Researcher: The target is an aminoglycoside phosphotransferase domain-containing protein from Streptosporangiales.

Target sequence: MFAVTVQEEIPLLGGDVTDGVVRVGDTVRRPVRPSTRSVHALLRHLEEAGFDGAPRVVGLDAQGREILTYVDGDSAAMPLAAYATTDESLAALAKLLRRFHDASASFVPPPQAVWEAGSNDDAVPEVIGHCDVNLDNVIFRDGLPAALIDFDLARPTTRLFDVVTTLRHWAPIADPLDLDPLQRSLEVGPRLRLFCDAYGLAPRERRRLLDLARLRFDRSYHVMRTRATTTGGGWARMWAGGAGARIRRACAWLETNQDELHAHLI

Starting binder: GDMWDKFMNSVLDTLFNKLGGDDDEDDAGLSDDQLDAKLEEFMFRMLARKARFMTPEEAEDVKRRIDELFA

Predicted complex (target, then binder):
Amino acid sequence: MFAVTVQEEIPLLGGDVTDGVVRVGDTVRRPVRPSTRSVHALLRHLEEAGFDGAPRVVGLDAQGREILTYVDGDSAAMPLAAYATTDESLAALAKLLRRFHDASASFVPPPQAVWEAGSNDDAVPEVIGHCDVNLDNVIFRDGLPAALIDFDLARPTTRLFDVVTTLRHWAPIADPLDLDPLQRSLEVGPRLRLFCDAYGLAPRERRRLLDLARLRFDRSYHVMRTRATTTGGGWARMWAGGAGARIRRACAWLETNQDELHAHLI
Amino acid sequence: GDMWDKFMNSVLDTLFNKLGGDDDEDDAGLSDDQLDAKLEEFMFRMLARKARFMTPEEAEDVKRRIDELFA
């Protein structure tokens, strides 16, 4: 009997499409990217530094796919659960992010490190940030944030930028029309303050937080709108199908509410 | 339906984090067809990562809608 020596590959994508992302026992296999080796170096460093809230690197398989540990738990986004909207969860996320940043701050990138390009702070980088801490990328266990997943967008950045990226989704900084019903009643100002207190964000960073959020929205909006109007195709159809309106609402909402929210931070 | 909307929100959230950097020079030199192909590939990679949170029926619906978006 041969079954014990070969583990079944379970596709993570349904239907008859083979996407190259599969689960094998307690691991996942994913196609590599130019940044994969640099991300692996970061993940190995996080393990060595004692940060327990990230996938571990197992290696590469015979097909050249990356092998990471599978992070057990539930996403907050599919579906959003009430325990993911509590003040306790928000404070725990802030502390998880702070522990990640503290471990990341001591990382010395390899000389030829390559990172995914993306929006950023204009200030000098302090850490390798996650840069995509949305609802999908936080794994919960026992109703509290336990791990960050999907480091594909990781890049040199400031602590504040990664805080802003996180608060967009978790405070949240978004138009209520575009929110899950469980998030619409949340008091954003107090939640921004709670997160900053739990993270331990410095007063000078708090003073700049919403300006950075605004700058980030404006830069991303400009690129997406330009692609929708000049490239056409899927960009134009995505934009016309609702993406443009959603982004415009987010920008407008922040502009309208920024002074009130800022008062909670100073 | 509802899963498509959530998936599109995830795509937009990650694109929002990916775009607007000073290092977009490689993309600036691409043709319209190449930019569309990159977006399509990105969306299928997103689907592969998010499928752990979907039923097979939901994942197939999302796949079909991506195909339609780039038809």

Modeller: All structures and outcomes here are computed predictions rather than measurements.

Researcher: Would N9Y, in the binder's first helix, count as an affinity-maturing substitution?

Modeller: No, predicted affinity stays about flat. Asn9 hydrogen-bonds to target Arg246 and rests against it, while tyrosine keeps only the packing. That hydrogen bond seems dispensable, and the starting design remains the baseline.

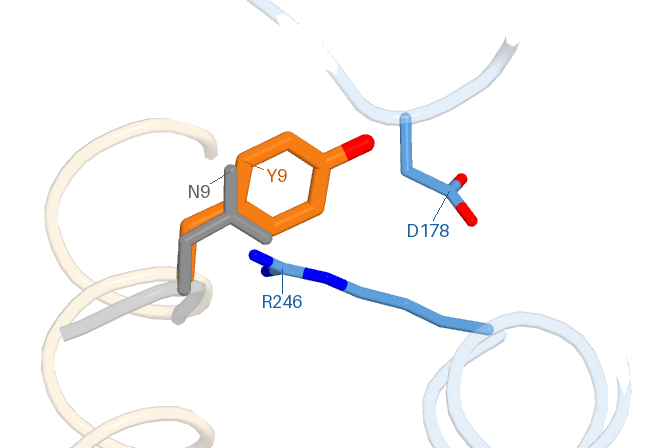
N9Y with target Asp178 and Arg246, showing the old side chain in gray, the new one in orange and target residues in blue. Dashes in these pictures mark polar contacts in a single prediction; a bond that most other predictions lack is treated as absent in the text.

Researcher: Does F16E, further along that helix, impair binding?

Modeller: No, it greatly improves predicted binding. Phe16 lies against target Arg168, Arg216, Phe217 and Ser220. Glutamate instead forms salt bridges with target Arg168, Arg216 and Arg246 and touches Ile247. This arginine-rich site probably suits a carboxylate much better than a neutral ring. F16E joins the baseline.

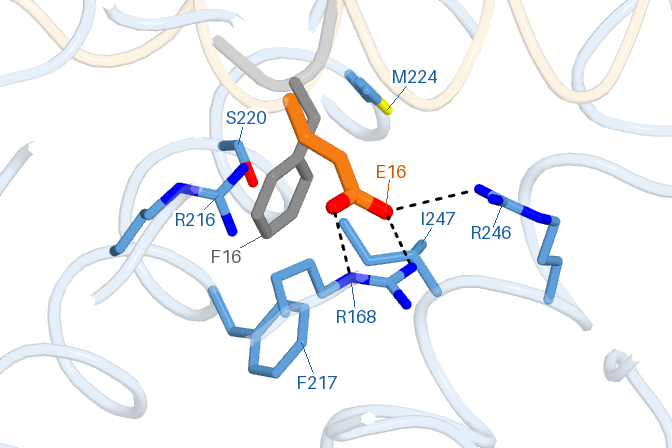
F16E among target Arg168, Arg216, Phe217, Arg246 and Ile247.

Researcher: How does D36N, in the second helix, affect the bound state?

Modeller: The modelled bound state is stabilised. Asp36 sits against target Gly233 and hydrogen-bonds to the backbone of Gly234 and Trp235. Asparagine keeps all this and adds a bond to the backbone of target Gly232, plausibly because its amide can donate hydrogen bonds as well as accept them. D36N is carried forward.

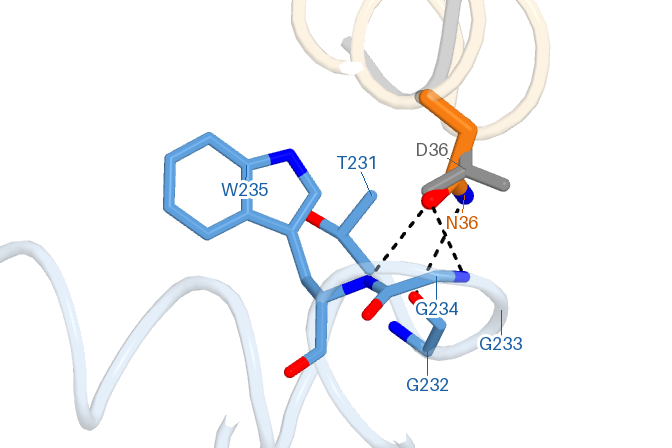
D36N beside the target stretch from Thr231 to Trp235.

Researcher: Any binding penalty from K50G, late in the second helix?

Modeller: Yes, a large predicted penalty. Lys50 forms salt bridges with target Asp136 and Asp150, hydrogen-bonds to Asn137 and leans on Met78. With glycine, the binder adopts a different pose in which this position only grazes target Val124 and Pro125. The lysine appears to anchor the binder, and it stays.

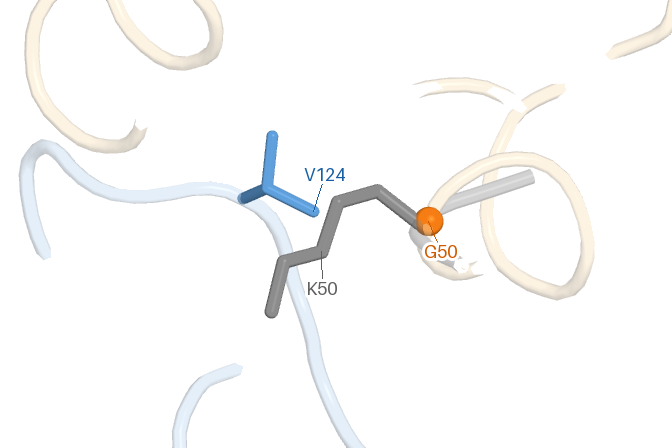
K50G near target Val124, with the old binder superimposed on the new pose.

Researcher: Relative to the baseline, is the K18L variant a tighter or a looser binder?

Modeller: Looser, by prediction. Lys18, at the end of the first helix, forms a salt bridge with target Glu116, although it also lies near the positive Arg33. Leucine touches target Leu153 and makes a backbone hydrogen bond with Ser119. These apparently fail to repay the lost charge pair, so Lys18 is kept.

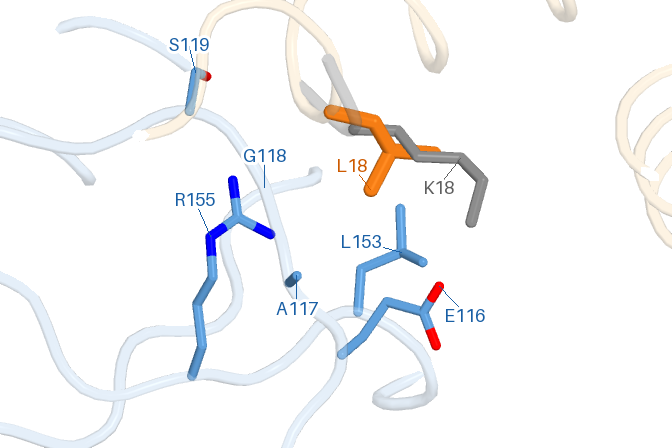
K18L with target Glu116, Ser119 and Leu153.

Researcher: Does the D13Y variant retain less affinity than the baseline?

Modeller: No, it is predicted to retain about the same. In the first helix, Asp13 touches target His169 and pairs with Arg246. Tyrosine trades that salt bridge for packing against target Arg168, and binder Glu16 also loses its bridge to target Arg246. Gains and losses may cancel, and the baseline is unchanged.

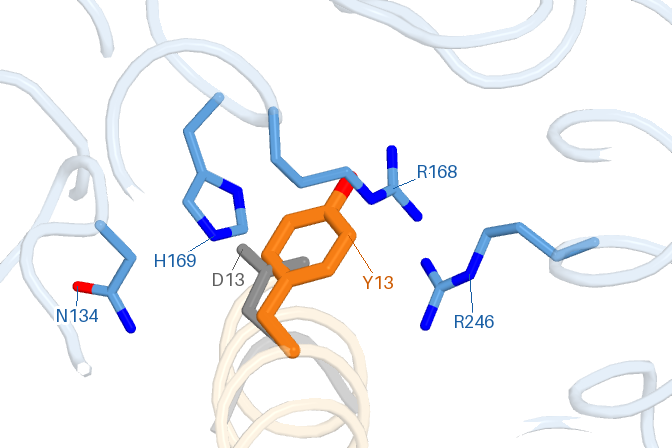
D13Y with target Arg168, His169 and Arg246.

Researcher: Would R49K, in the second helix, be an affinity-maturing change?

Modeller: Yes, it raises predicted affinity. Arg49 touches target Asp150 and Asp152 but forms a salt bridge only with Asp152. Lysine bridges both, while remaining near the positive target Arg30. Its compact charged tip may fit this acidic patch better, even though binder Lys50 and Arg52 give up some hydrogen bonding. R49K enters the baseline.

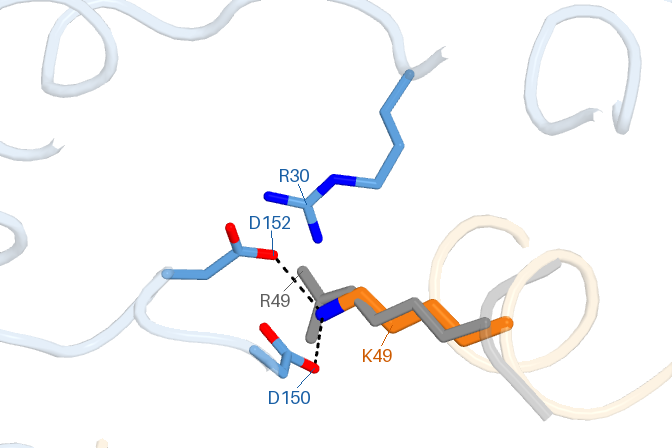
R49K with target Arg30, Asp150 and Asp152.

Researcher: Does N36S impair binding?

Modeller: Yes, predicted binding is impaired. Asn36 hydrogen-bonds to the target backbone at Gly232, Gly234 and Trp235, whereas serine merely brushes Thr231 and Gly234. Though polar, it is probably too short to span that network. Asn36 stays.

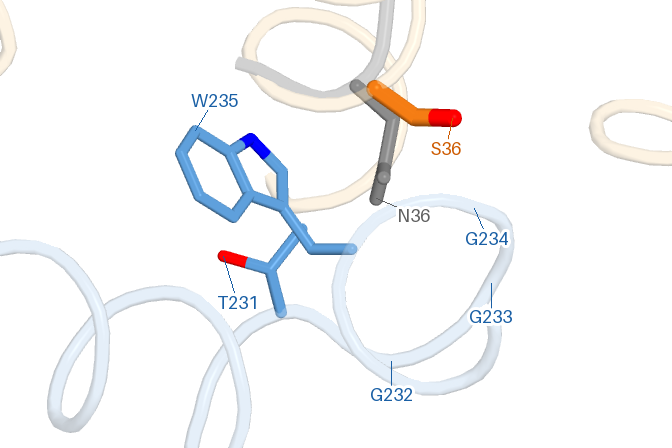
N36S alongside target Thr231 through Trp235.

Researcher: How would you characterise the impact of K50L on the bound state?

Modeller: It is strongly destabilised in the prediction. The lysine's salt bridge to target Asp136 and its contact with Met78 disappear, and leucine lies against target Val124 instead. Binder Lys49 also loses its bridge to target Asp152. Since glycine and leucine both fare so poorly, charge probably matters here beyond bulk or helix propensity. Lys50 is retained.

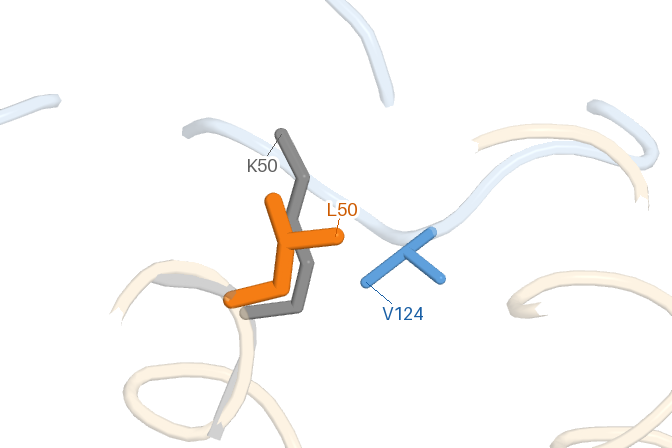
K50L near target Val124, with the old binder overlaid on the new pose.

Researcher: Any binding penalty from T14Y, in the first helix?

Modeller: Yes, a penalty is predicted. Thr14 sits against target Asp132 and hydrogen-bonds to it. Tyrosine contacts target Leu153 instead, and binder Ser10 loses its hydrogen bond to target Asp136. The ring likely carries its hydroxyl too far out to replace threonine's, and the baseline keeps Thr14.

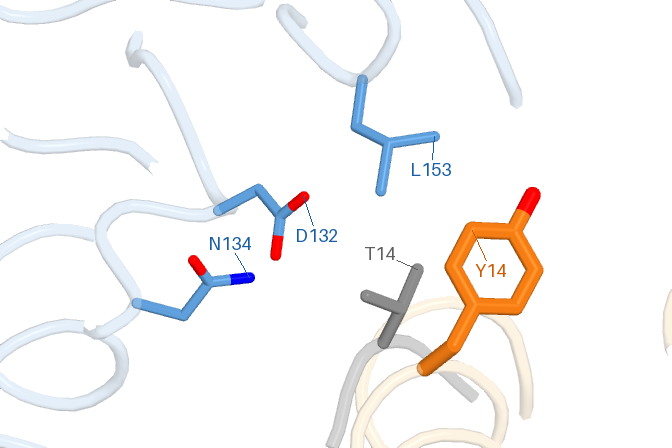
T14Y with target Asp132, Asn134 and Leu153.

Researcher: Does D24L, in the loop after the first helix, make a tighter or a looser binder?

Modeller: Neither; computed affinity roughly matches the baseline. Asp24 has no consistent partner, while leucine reaches target Val223 and Thr226. Meanwhile, binder Asn17 loses hydrogen bonds to target Ser119 and Cys131, which may offset the new packing. The substitution is not carried forward.

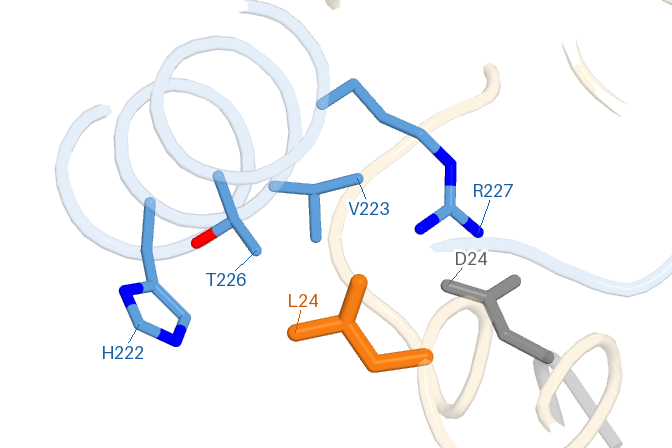
D24L near target Val223 and Thr226, with the old binder superimposed on the new pose.

Researcher: Does the L35D variant retain less affinity than the baseline?

Modeller: Yes, it is expected to retain less. Leu35, early in the second helix, rests against target Arg227 and Thr231, and its backbone hydrogen-bonds to Trp235. Aspartate keeps only Thr231 as a partner, adding a hydrogen bond to it. That seems a poor exchange for leucine's nonpolar surface, so Leu35 remains.

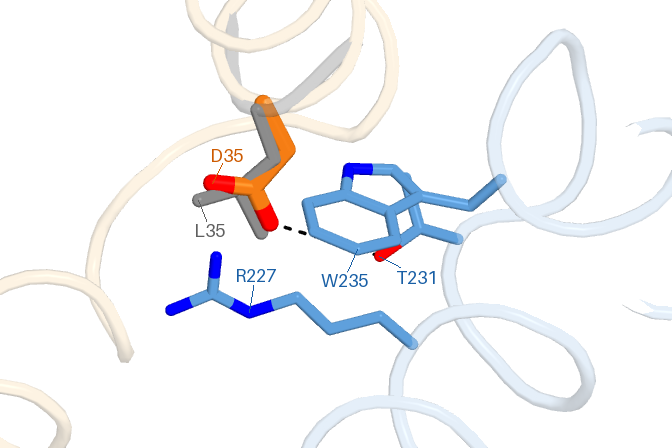
L35D with target Arg227, Thr231 and Trp235.

Researcher: Would R45P count as affinity-maturing?

Modeller: No, it erodes predicted affinity. Arg45 lies against target Arg33 despite their like charges. Proline removes that pairing but makes no lasting contact, and binder Lys49 loses its salt bridge to target Asp152. Lacking a backbone amide hydrogen, proline may distort the second helix, where it sits. Arg45 stays.

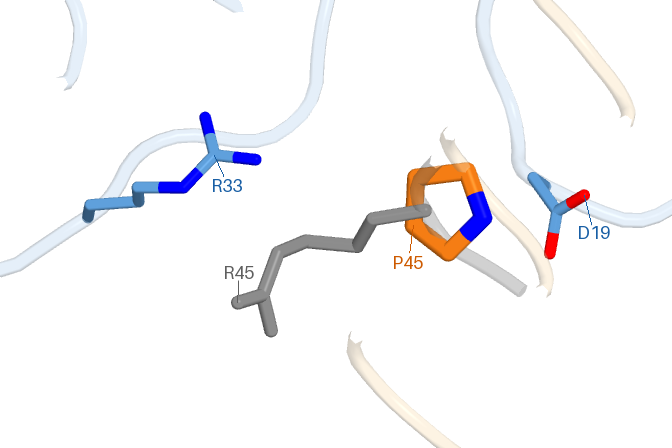
R45P with target Asp19 and Arg33.

Researcher: Does E16M impair binding?

Modeller: Yes, modelled binding is impaired. Methionine fits against target Arg168, Phe217 and Ile247 but cannot replace glutamate's salt bridges to the arginine cluster. Next door, binder Asn17 swaps hydrogen bonds with target Ser119 and Cys131 for ones with Arg168 and His169. As with phenylalanine, packing seems worth less here than complementary charge. Glu16 is kept.

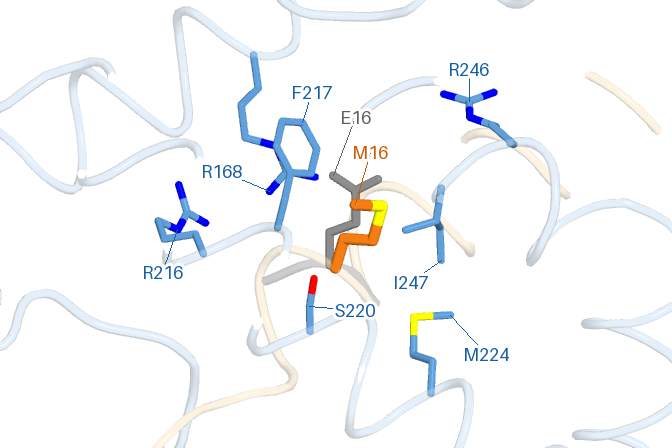
E16M among target Arg168, Arg216, Phe217, Arg246 and Ile247.

Researcher: What does G20E, just past the first helix, do to the bound state?

Modeller: The computed bound state is destabilised. Both residues only skim target Ser119, Arg219 and Val223, with glutamate also grazing Gly118, so the contacts do not explain the result. The binder's loop may need a backbone shape that glycine adopts more easily. Gly20 remains.

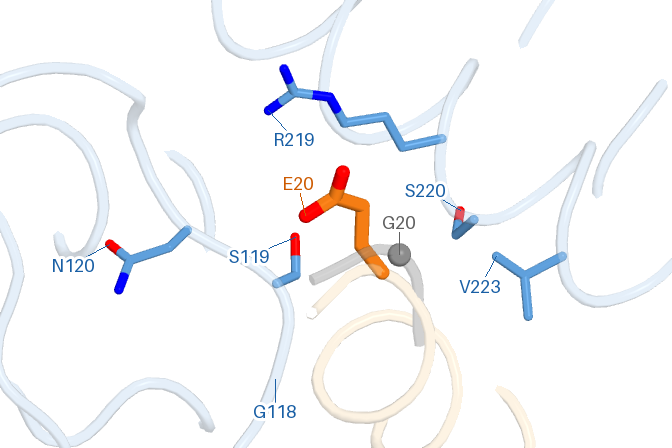
G20E near target Gly118, Ser119, Arg219 and Val223.

Researcher: Any binding penalty from E16W?

Modeller: Yes, the prediction shows a penalty. Tryptophan spreads across target Arg168, Phe217, Ser220, Ile247 and Ala250, but glutamate's salt bridges are gone, and binder Asn17 again loses its bonds to target Ser119 and Cys131. Even broad aromatic contact apparently cannot stand in for the negative charge. The baseline is unchanged.

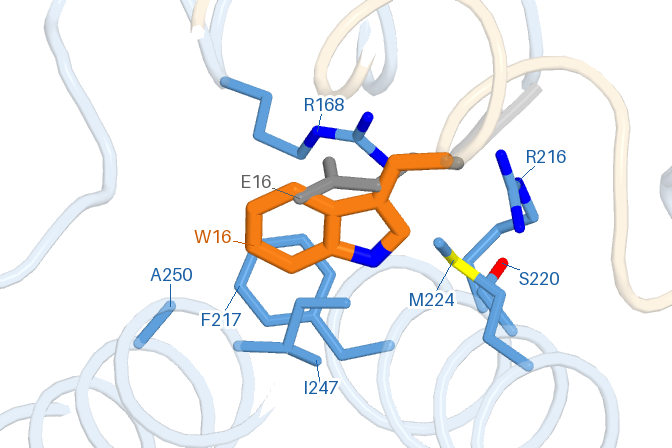
E16W among target Arg168, Phe217, Ser220, Ile247 and Ala250.

Researcher: Is the N36Y variant tighter or looser than the baseline?

Modeller: It is predicted to be looser. Tyrosine lies over target Gly233 and Gly234 and hydrogen-bonds to Arg237, but gives up asparagine's bonds to the target backbone. Binder Leu35 also loses its hold on target Arg227, Thr231 and Trp235. The ring is probably too bulky for this close approach, and Asn36 is retained.

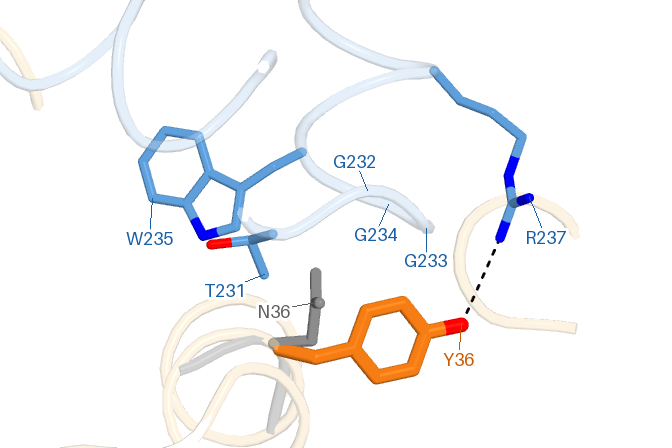
N36Y with target Thr231 through Trp235, and Arg237.

Researcher: Which design ranks best across the trials?

Modeller: The one carrying F16E, D36N and R49K. It is predicted to bind far better than the starting design, and its interface is modelled with confidence.

Final sequence: GDMWDKFMNSVLDTLENKLGGDDDEDDAGLSDDQLNAKLEEFMFRMLAKKARFMTPEEAEDVKRRIDELFA

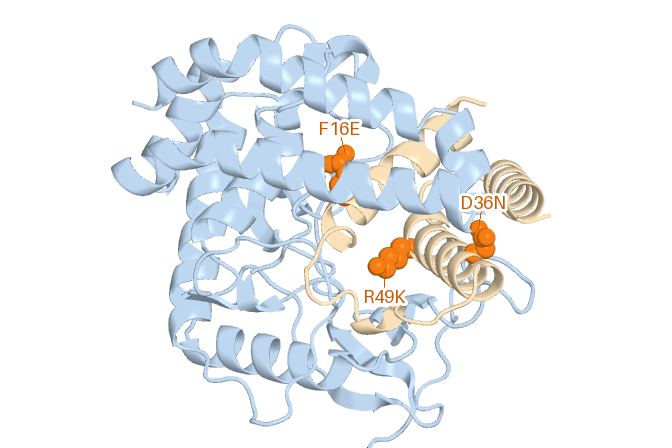
The whole final complex, with the target in pale blue, the binder in pale orange and the side chains changed by F16E, D36N and R49K as orange spheres.

Researcher: What does this target want from a binder?

Modeller: Above all, the predictions favor matched charges. Glutamate at binder position 16 suits target Arg168, Arg216 and Arg246 better than phenylalanine, methionine or tryptophan does. Lysines at binder positions 49 and 50 suit the target's acidic patch of Asp136, Asp150 and Asp152, with glycine or leucine at 50 especially costly. Lysine is also preferred to leucine at binder position 18, opposite target Glu116.

They also favor polar side chains of fitting length. At binder position 36, asparagine engages the target backbone from Gly232 to Trp235 and outranks aspartate, serine and tyrosine. At 14, threonine suits target Asp132 better than tyrosine does. Elsewhere on the binder, they favor keeping Leu35 and Gly20 over acidic replacements and avoiding proline at 45. Tyrosine at 9 or 13 and leucine at 24 are tolerated, but bring no clear predicted gain.